# Designing a minibinder against the RuvC helical face

A surface that mixes exposed hydrocarbon with charged groups poses two chemical problems at once: a binder must cover the nonpolar parts without burying a charge that has no partner. The Holliday junction nuclease RuvC from Agathobacter rectalis presents such a surface, built mostly from helices. All structures and binding effects described here are computed, not measured.

Target sequence: MAKEIIIAIDPSSTSLGYAIFIDGILNLEDGYGCIKQKQKVLVEQRVLNITSEIWSILKKLKNKRCKKTIVCEDAYVGQSINGSKPNYRIQGILIGLSEVIGADIHFVYPSHWRKVLNMQQKGLKRNDYKPISVAYVKNKYGIDVGDDTSDAICIGDAYLLEKKG

Starting design, a 65-residue minibinder: MKLTKEELKEYFSIQQFSLFFDKLAKKVKPSKKKEREELEKEFAKAKNFKEMIDVIEKIEDLIKS

Modelled complex:
Amino acid sequence: MAKEIIIAIDPSSTSLGYAIFIDGILNLEDGYGCIKQKQKVLVEQRVLNITSEIWSILKKLKNKRCKKTIVCEDAYVGQSINGSKPNYRIQGILIGLSEVIGADIHFVYPSHWRKVLNMQQKGLKRNDYKPISVAYVKNKYGIDVGDDTSDAICIGDAYLLEKKG
Amino acid sequence: MKLTKEELKEYFSIQQFSLFFDKLAKKVKPSKKKEREELEKEFAKAKNFKEMIDVIEKIEDLIKS
Repeated sequence: MAKEIIIAIDPSSTSLGYAIFIDGILNLEDGYGCIKQKQKVLVEQRVLNITSEIWSILKKLKNKRCKKTIVCEDAYVGQSINGSKPNYRIQGILIGLSEVIGADIHFVYPSHWRKVLNMQQKGLKRNDYKPISVAYVKNKYGIDVGDDTSDAICIGDAYLLEKKG
Repeated sequence: MKLTKEELKEYFSIQQFSLFFDKLAKKVKPSKKKEREELEKEFAKAKNFKEMIDVIEKIEDLIKS
């Protein structure tokens, strides 16, 4: 019986990455992926579709007798609440669902988890980091996955590494 | 006047659960209108996320039946 399950999330209204770790080990069978929504779908509907898919994943954990932790990438607040609204709505869904399944929830900035994994480099922009995350995951786990799934795996790895001290 | 990041996330959590329930309610067959309306009343009385998700699970079951 597992002692701890960690669910790492890279939130997005168009391409949400997730990764599930059981006792600190990435579930390579079916524990990672990406929830995609077509951009032609209105943002409100994209968020609702993502809610349904996230709930389908998390509902399976509701009755498990183990510690559950959700680790989600955070975003810096821009000057406009509306400019950040889709990701805040997804983060809000995760807060509510964490209470339902009895999980702790943590938010972590991109610069922080990248620093923990020794990925942070002077002068790099967000898009420069996408190949770095993909390469990290390929090297460590031997899988070829997209940048959003790779970021979710990295978020989970960073949390686990930091927890060990 | 200005909400904290946590207050904003909590506000959106409540809003999103309500919208999620409403999306599911629209999928209920017209022949089950009475049962849907009973679950709508139950959802309106929910006081926390656990009660909200319990009603959401009930309306999911209603859609499948």

Each mutant is made from, and compared with, the best design so far, called the template. Swapped residues always belong to the binder, and the residues they contact belong to the target. The binder engages through its first and third helices.

## The lysines of the first and third helices

The first mutant combines Lys5→Leu and Lys9→Leu. Both lysines form salt bridges with target Asp74 and lie against Tyr88. The pair is predicted to be damaging, and the starting design remains the template. No reliable pose emerges, perhaps because leucines leave Asp74 without either positive partner.

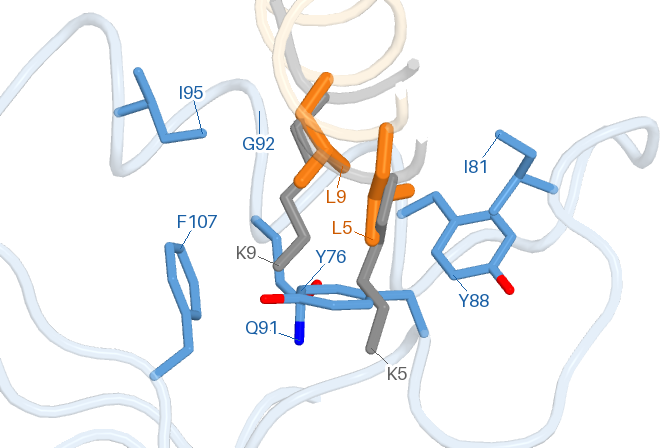
Lys5→Leu and Lys9→Leu near target Asp74's neighbourhood of Tyr76, Tyr88 and Gln91, with old side chains gray, new ones orange and target residues blue. Dashes in these pictures mark polar contacts in a single prediction; the text follows the consensus of the predictions, so the two can differ.

On the third helix come Lys50→Arg and Ile53→Arg. Lys50 sits near the like-charged target Lys62, while Ile53 rests on Trp55, Leu97 and Val100. This mutant ranks worse, with its placement uncertain. Arg53 would plausibly push a charge into a hydrophobic patch, and Arg50 keeps the repulsion.

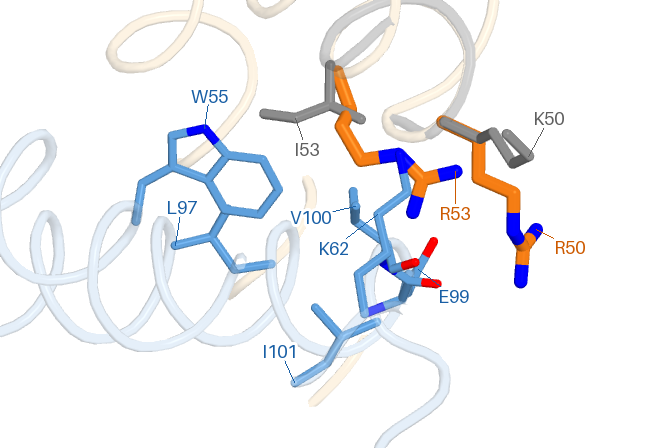
Lys50→Arg and Ile53→Arg, overlaid on the template's pose, beside target Trp55, Lys62, Leu97 and Val100.

## The surface around target Thr51 and Leu97

Next are Phe17→Leu, Phe20→Trp and Glu60→Arg. Phe17 covers target Gly96 and Leu97, Phe20 covers Thr51 and Ser52, and Glu60 pairs with Lys59. The combination is predicted to be tolerated but no better, so the template stays. Trp20 also reaches Leu48 and Trp55, which may offset Leu17 losing steady contact and Arg60 facing a like charge.

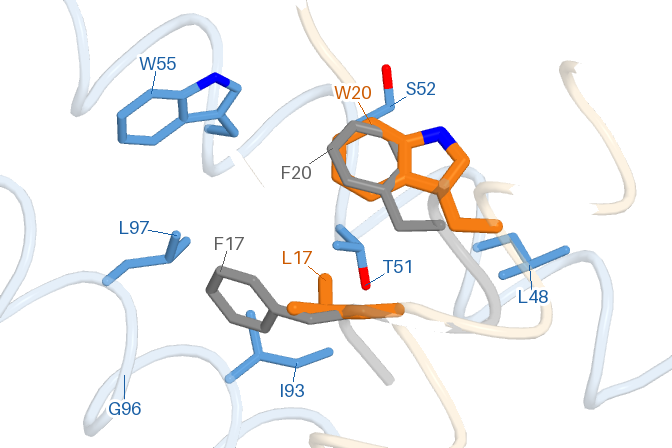
Phe17→Leu and Phe20→Trp with target Leu48, Thr51, Trp55 and Leu97.

Leu8→Ala, Phe20→His and Glu60→Pro alter contacts with target Ile81 and Tyr88, with Thr51 and Ser52, and with Lys59, respectively. The mutant underperforms in silico and cannot be placed with confidence. Reduced nonpolar surface and a helix-breaking proline are both possible causes.

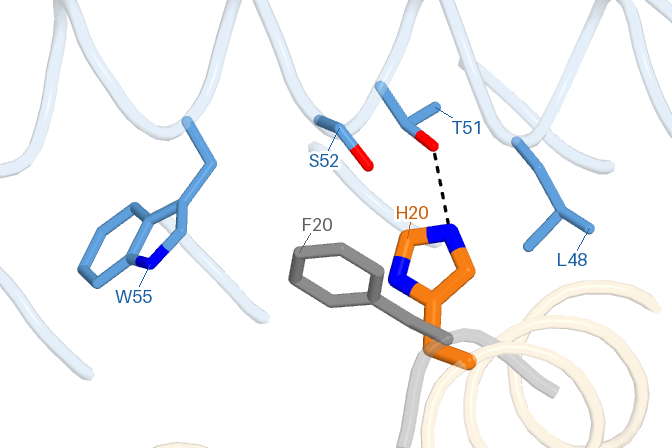
Phe20→His among target Leu48, Thr51, Ser52 and Trp55.

Phe17→Tyr adds a hydroxyl to the ring over target Gly96 and Leu97, while Glu57→Asp shortens an acid that touches Trp55 and pairs with Lys62. Together they are predicted to weaken binding. Without a dependable model, we can only suspect a buried hydroxyl or an acid that falls short.

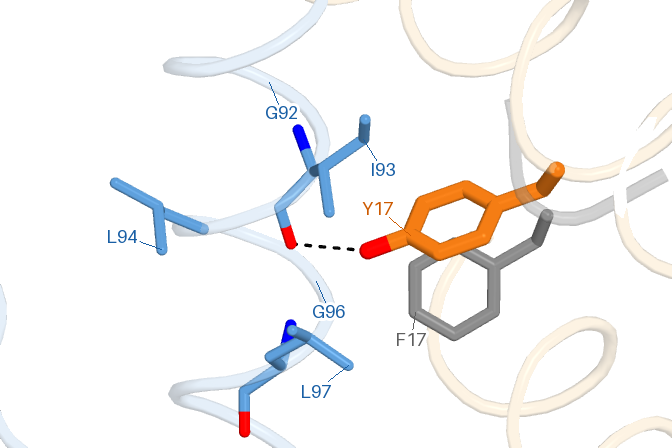
Phe17→Tyr near target Ile93, Gly96 and Leu97.

Phe20→Met makes the contact with target Thr51 and Ser52 flexible, and Glu57→Arg reverses the charge facing Lys62. The result ranks worse, and its docking is unresolved. Turning a salt bridge into a repulsion is a likely contributor.

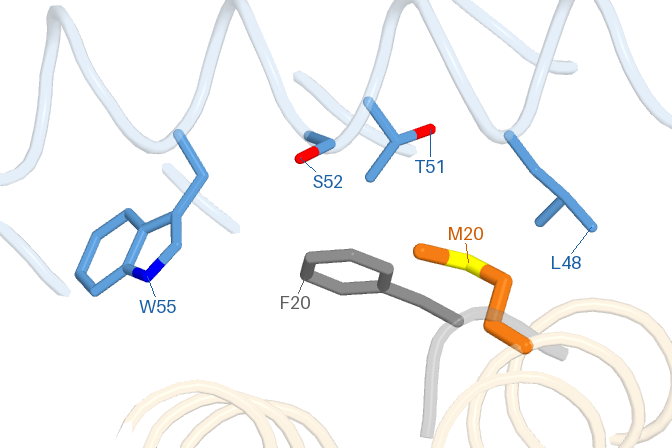
Phe20→Met, superimposed on the template's pose, with target Thr51, Ser52 and Trp55.

## The first helix and its partners

Lys5 pairs with target Asp74 and hydrogen-bonds to Tyr109 and the Ala75 backbone. Lys5→Glu is tested with Glu60→Asp, which shortens the partner of Lys59. The swaps are predicted to be damaging, and no trustworthy complex forms. Glu5 would probably repel Asp74.

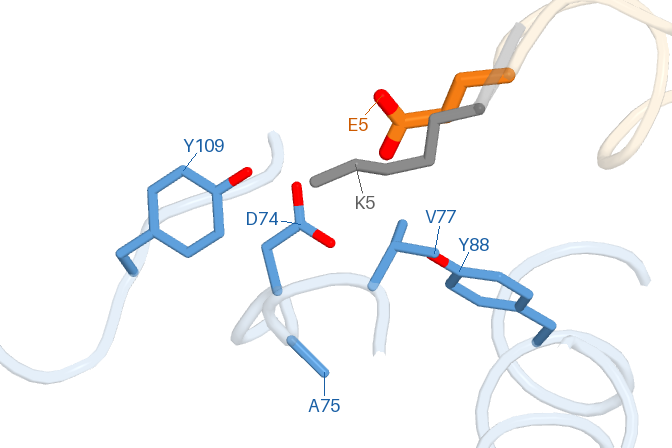
Lys5→Glu, shown on the template's pose, near target Asp74, Ala75 and Tyr109.

Lys5→His, Phe20→Leu and Phe49→Thr change the partner of target Asp74 and the rings lying on Thr51 and Ser52 and on Gly96 and Glu99. This mutant also underperforms in silico, leaving the pose in doubt. Histidine is short and mostly neutral, and the other swaps shrink the packing surface, so any could be responsible.

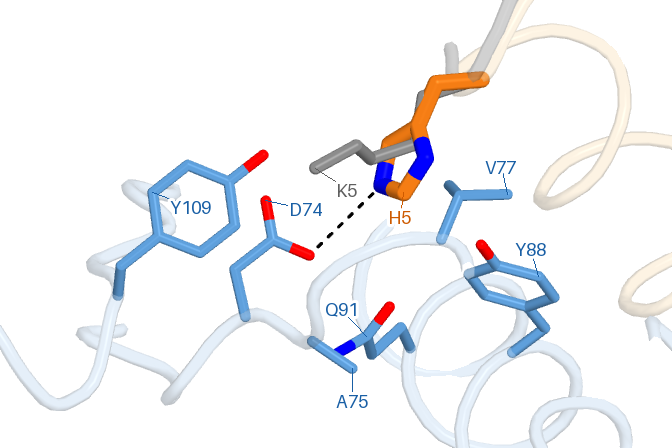
Lys5→His beside target Asp74, Tyr88 and Tyr109.

Lys9→Thr shortens a side chain spanning target Asp74, Tyr88, Gln91 and Ile95. With it, Ser13→Asp replaces a hydrogen-bond donor to the Gly92 backbone. Binding is predicted to weaken, and the binder finds no clear position. A carboxylate is probably ill-suited to such a close approach to the target helix.

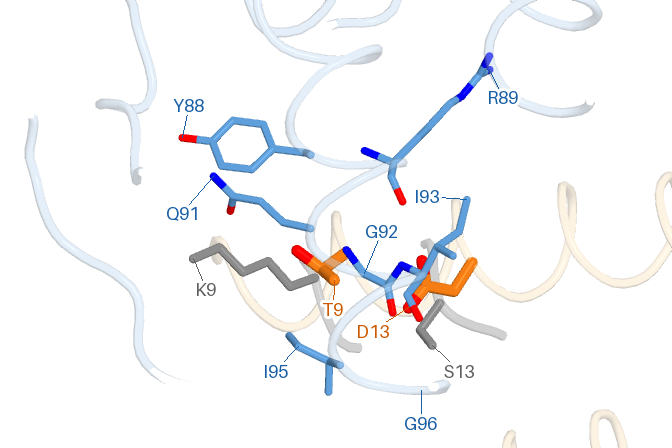
Lys9→Thr and Ser13→Asp with target Tyr88, Gln91, Gly92 and Ile95.

Lys9→Trp and Gln16→Phe introduce large rings where Lys9 meets target Tyr88 and Gln91 and Gln16 meets Val47, Arg89 and Ile93. The mutant ranks worse. Crowding is conceivable, but the model is too uncertain to show it.

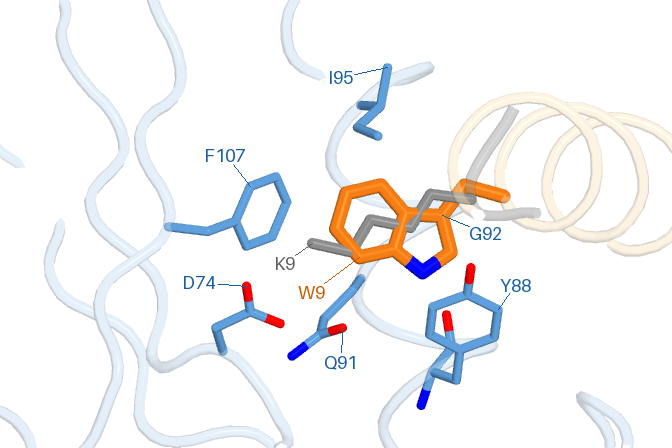
Lys9→Trp among target Tyr88, Gln91, Ile95 and Phe107.

Gln16→Arg, Phe20→Tyr and Asp54→Gln affect the residues that touch target Arg89, Thr51 and Lys62, respectively. They are predicted to be damaging and yield no convincing arrangement. Arg16 would face another arginine, while Gln54 gives up a salt bridge.

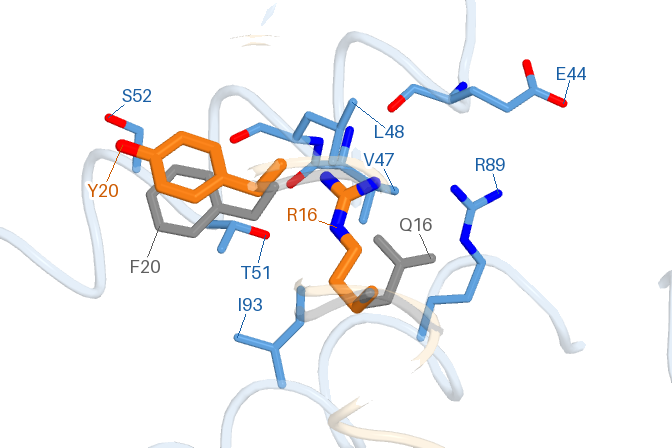
Gln16→Arg and Phe20→Tyr, placed on the template's pose, near target Val47, Thr51 and Arg89.

Lys5→Thr removes a charge paired with target Asp74, and Leu8→Phe enlarges the residue on Ile81 and Tyr88. The pair underperforms in silico, with no settled binding mode. Losing the Lys5 salt bridge may again matter, although the ring could also fit poorly.

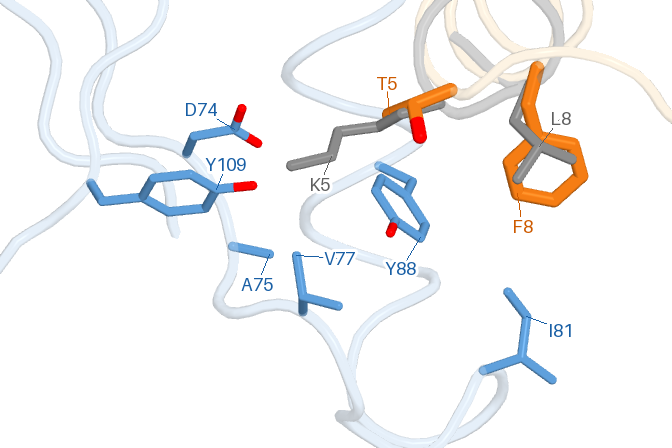
Lys5→Thr and Leu8→Phe with target Asp74, Ile81 and Tyr88.

## Along the target helix from Tyr88 to Val100

Glu10→Arg changes a residue with no steady target contact, and Ile53→Phe enlarges the one on Trp55, Leu97 and Val100. The modelled interface improves greatly, and this mutant becomes the template. Arg10 forms a salt bridge with Glu99, while Phe53 meets the same partners as isoleucine, perhaps covering them more fully. Either swap or both may explain the gain. Meanwhile, binder Lys9 loses its salt bridge to Asp74.

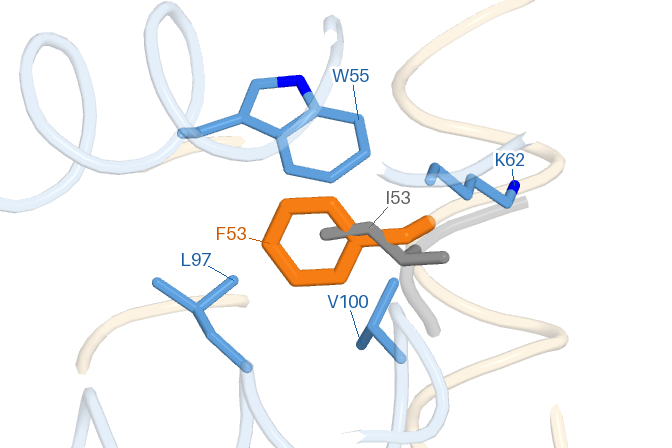
Ile53→Phe against target Trp55, Leu97 and Val100.

Lys9→Leu is now paired with Gln16→Glu. In this template, Lys9 touches target Tyr88, Gly92 and Ile95 and hydrogen-bonds to Gln91, while Gln16 touches Val47 and Ile93. The swaps are predicted to be advantageous, and both are carried forward. Leu9 lies against Tyr88, Gln91 and Ile95, and Glu16 adds a salt bridge to Arg89. Unlike in the first mutant, Lys5 is retained and Lys9 has already left Asp74, which may be why leucine is now acceptable.

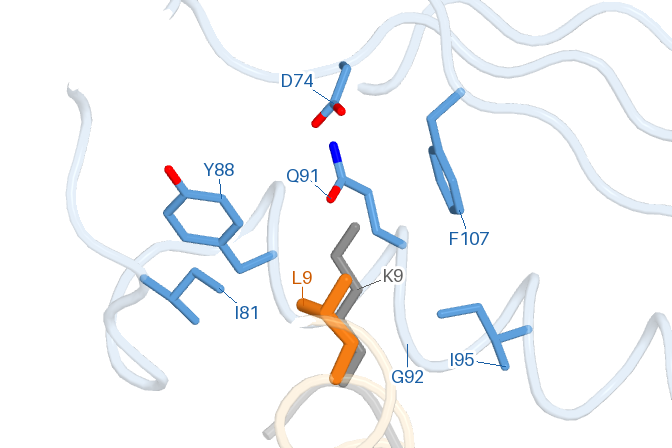
Lys9→Leu among target Tyr88, Gln91 and Ile95.

Arg10→His alters the partner of target Glu99 and Ile95, and Phe17→Leu replaces a ring that now spans Thr51, Ile93, Gly96 and Leu97. The modelled interface deteriorates sharply, so the template stands. His10 makes no lasting contact, and Leu17 reaches only Ile93. Leu17 was tolerated earlier alongside Trp20, so the cost here may reflect the lost salt bridge, the absence of that larger ring, or both.

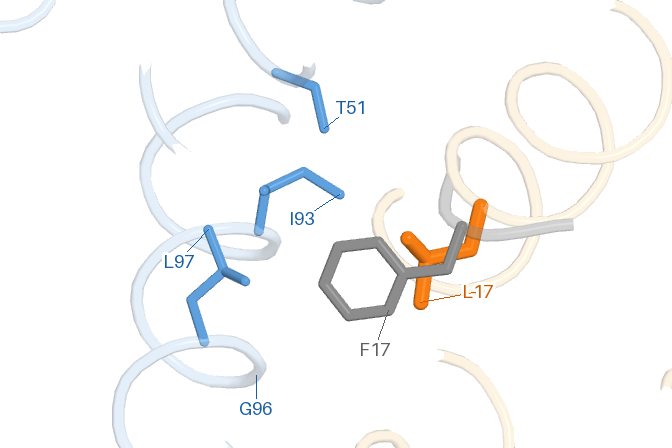
Phe17→Leu with target Thr51, Ile93, Gly96 and Leu97.

Glu6→Tyr changes a residue that only grazes target Ile95. It comes with Phe53→His, over Trp55, Leu97 and Val100, and Glu57→Leu, beside Trp55 and Lys62. This mutant ranks far worse and lacks a credible pose. A polar ring on the hydrophobic patch and a lost salt bridge are both reasonable suspects.

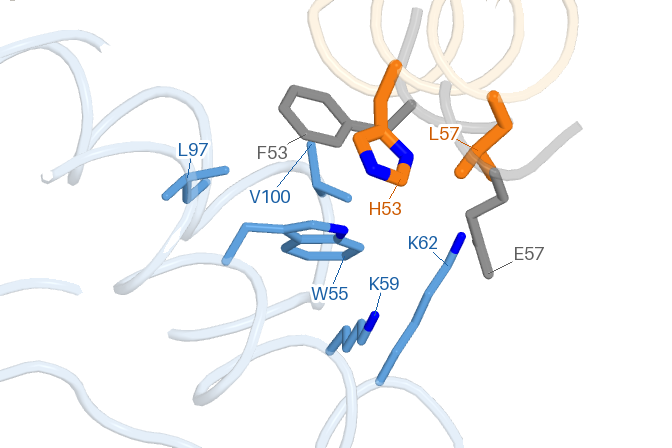
Phe53→His and Glu57→Leu near target Trp55, Lys62 and Leu97.

## The rim of the interface

Tyr11→Asn, Lys23→Gln and Met52→Gln come next. Only Lys23 steadily contacts the target, touching Leu48 and hydrogen-bonding to Asn49. The mutant outperforms the template in silico and replaces it. Gln23 keeps Leu48 and hydrogen-bonds to Gln45 instead, while Asn11 and Gln52 still make no steady contact. These modest changes do not clearly explain the gain.

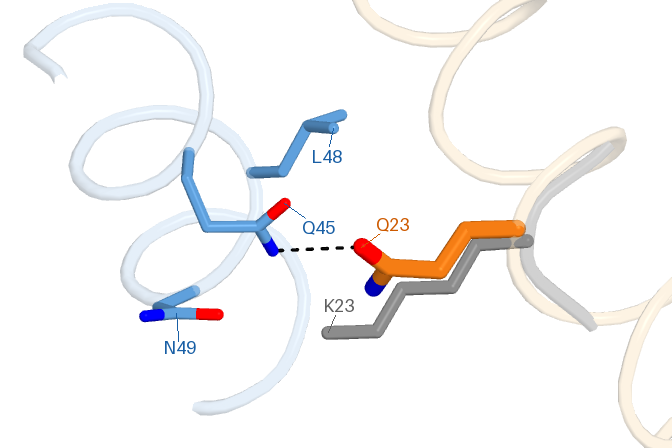
Lys23→Gln with target Gln45, Leu48 and Asn49.

Glu6→Leu replaces an acid resting on target Ile95, and Lys50→Leu removes the positive charge near Lys62. The ranking is essentially unchanged, and neither swap is kept. Leu6 touches Phe107 and Leu50 touches Val100, so new nonpolar contacts and relief of a repulsion bring no net predicted benefit here.

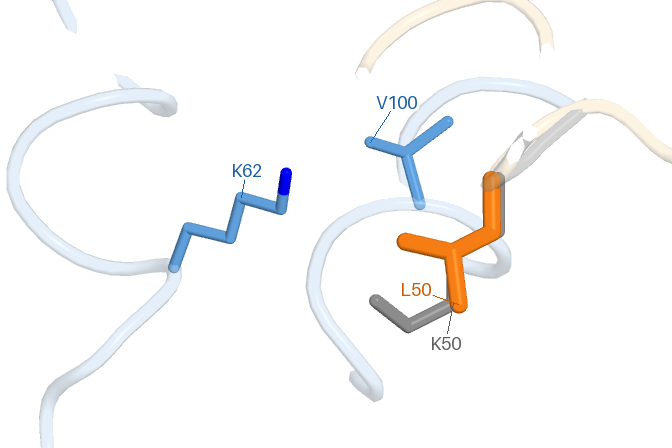
Lys50→Leu near target Lys62 and Val100.

Lys5→Asp reverses the charge of a residue paired with target Asp74 and touching Ile81, while Lys50→Phe puts a ring near Lys62. The mutant is predicted to weaken binding severely, and its position is unreliable. Because Leu50 was tolerated, repulsion between Asp5 and Asp74 is the likelier cause, though the bulk of Phe50 cannot be excluded.

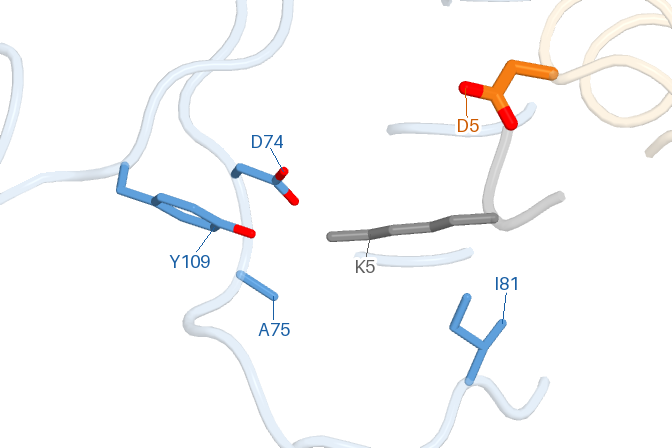
Lys5→Asp, overlaid on the template's pose, beside target Asp74 and Ile81.

## The interface as a whole

The best design carries Lys9→Leu, Glu10→Arg, Tyr11→Asn, Gln16→Glu, Lys23→Gln, Met52→Gln and Ile53→Phe. It ranks far better than the start, and its interface is predicted with confidence.

Final sequence: MKLTKEELLRNFSIQEFSLFFDQLAKKVKPSKKKEREELEKEFAKAKNFKEQFDVIEKIEDLIKS

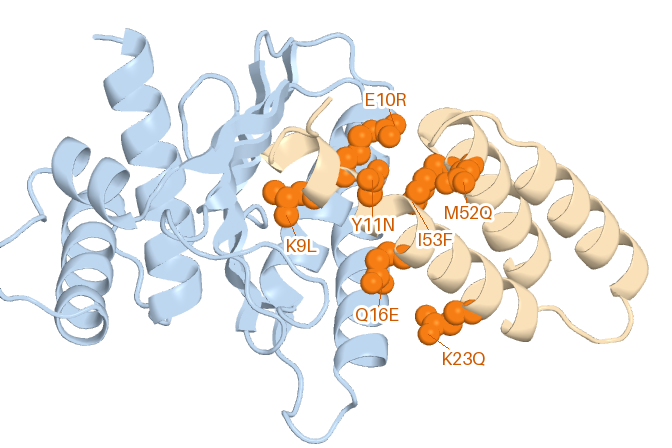
The whole final complex, with the target pale blue, the binder pale orange and side chains that differ from the start as orange spheres.

Every mutant combines swaps, so preferences at single positions are inferences. The predictions favor a nonpolar center: binder Phe53 on target Trp55, Leu97 and Val100, Phe17 across Ile93 and Gly96, and a large aromatic at position 20 over Thr51 and Ser52. Binder Phe12 and Leu9 cover Tyr88, Phe49 covers Gly96, and the small Ser13 hydrogen-bonds to the Gly92 backbone.

Around this center, the predictions favor complementary charges: binder Lys5 for target Asp74, Arg10 for Glu99, Glu16 for Arg89, and acids at positions 54, 57 and 60 for Lys62 and Lys59. Positions 6 and 50 appear more permissive. The models argue against replacing Lys5 or Glu57, placing an acid at position 13 or a positive charge at 16, and putting a polar or charged side chain at position 53.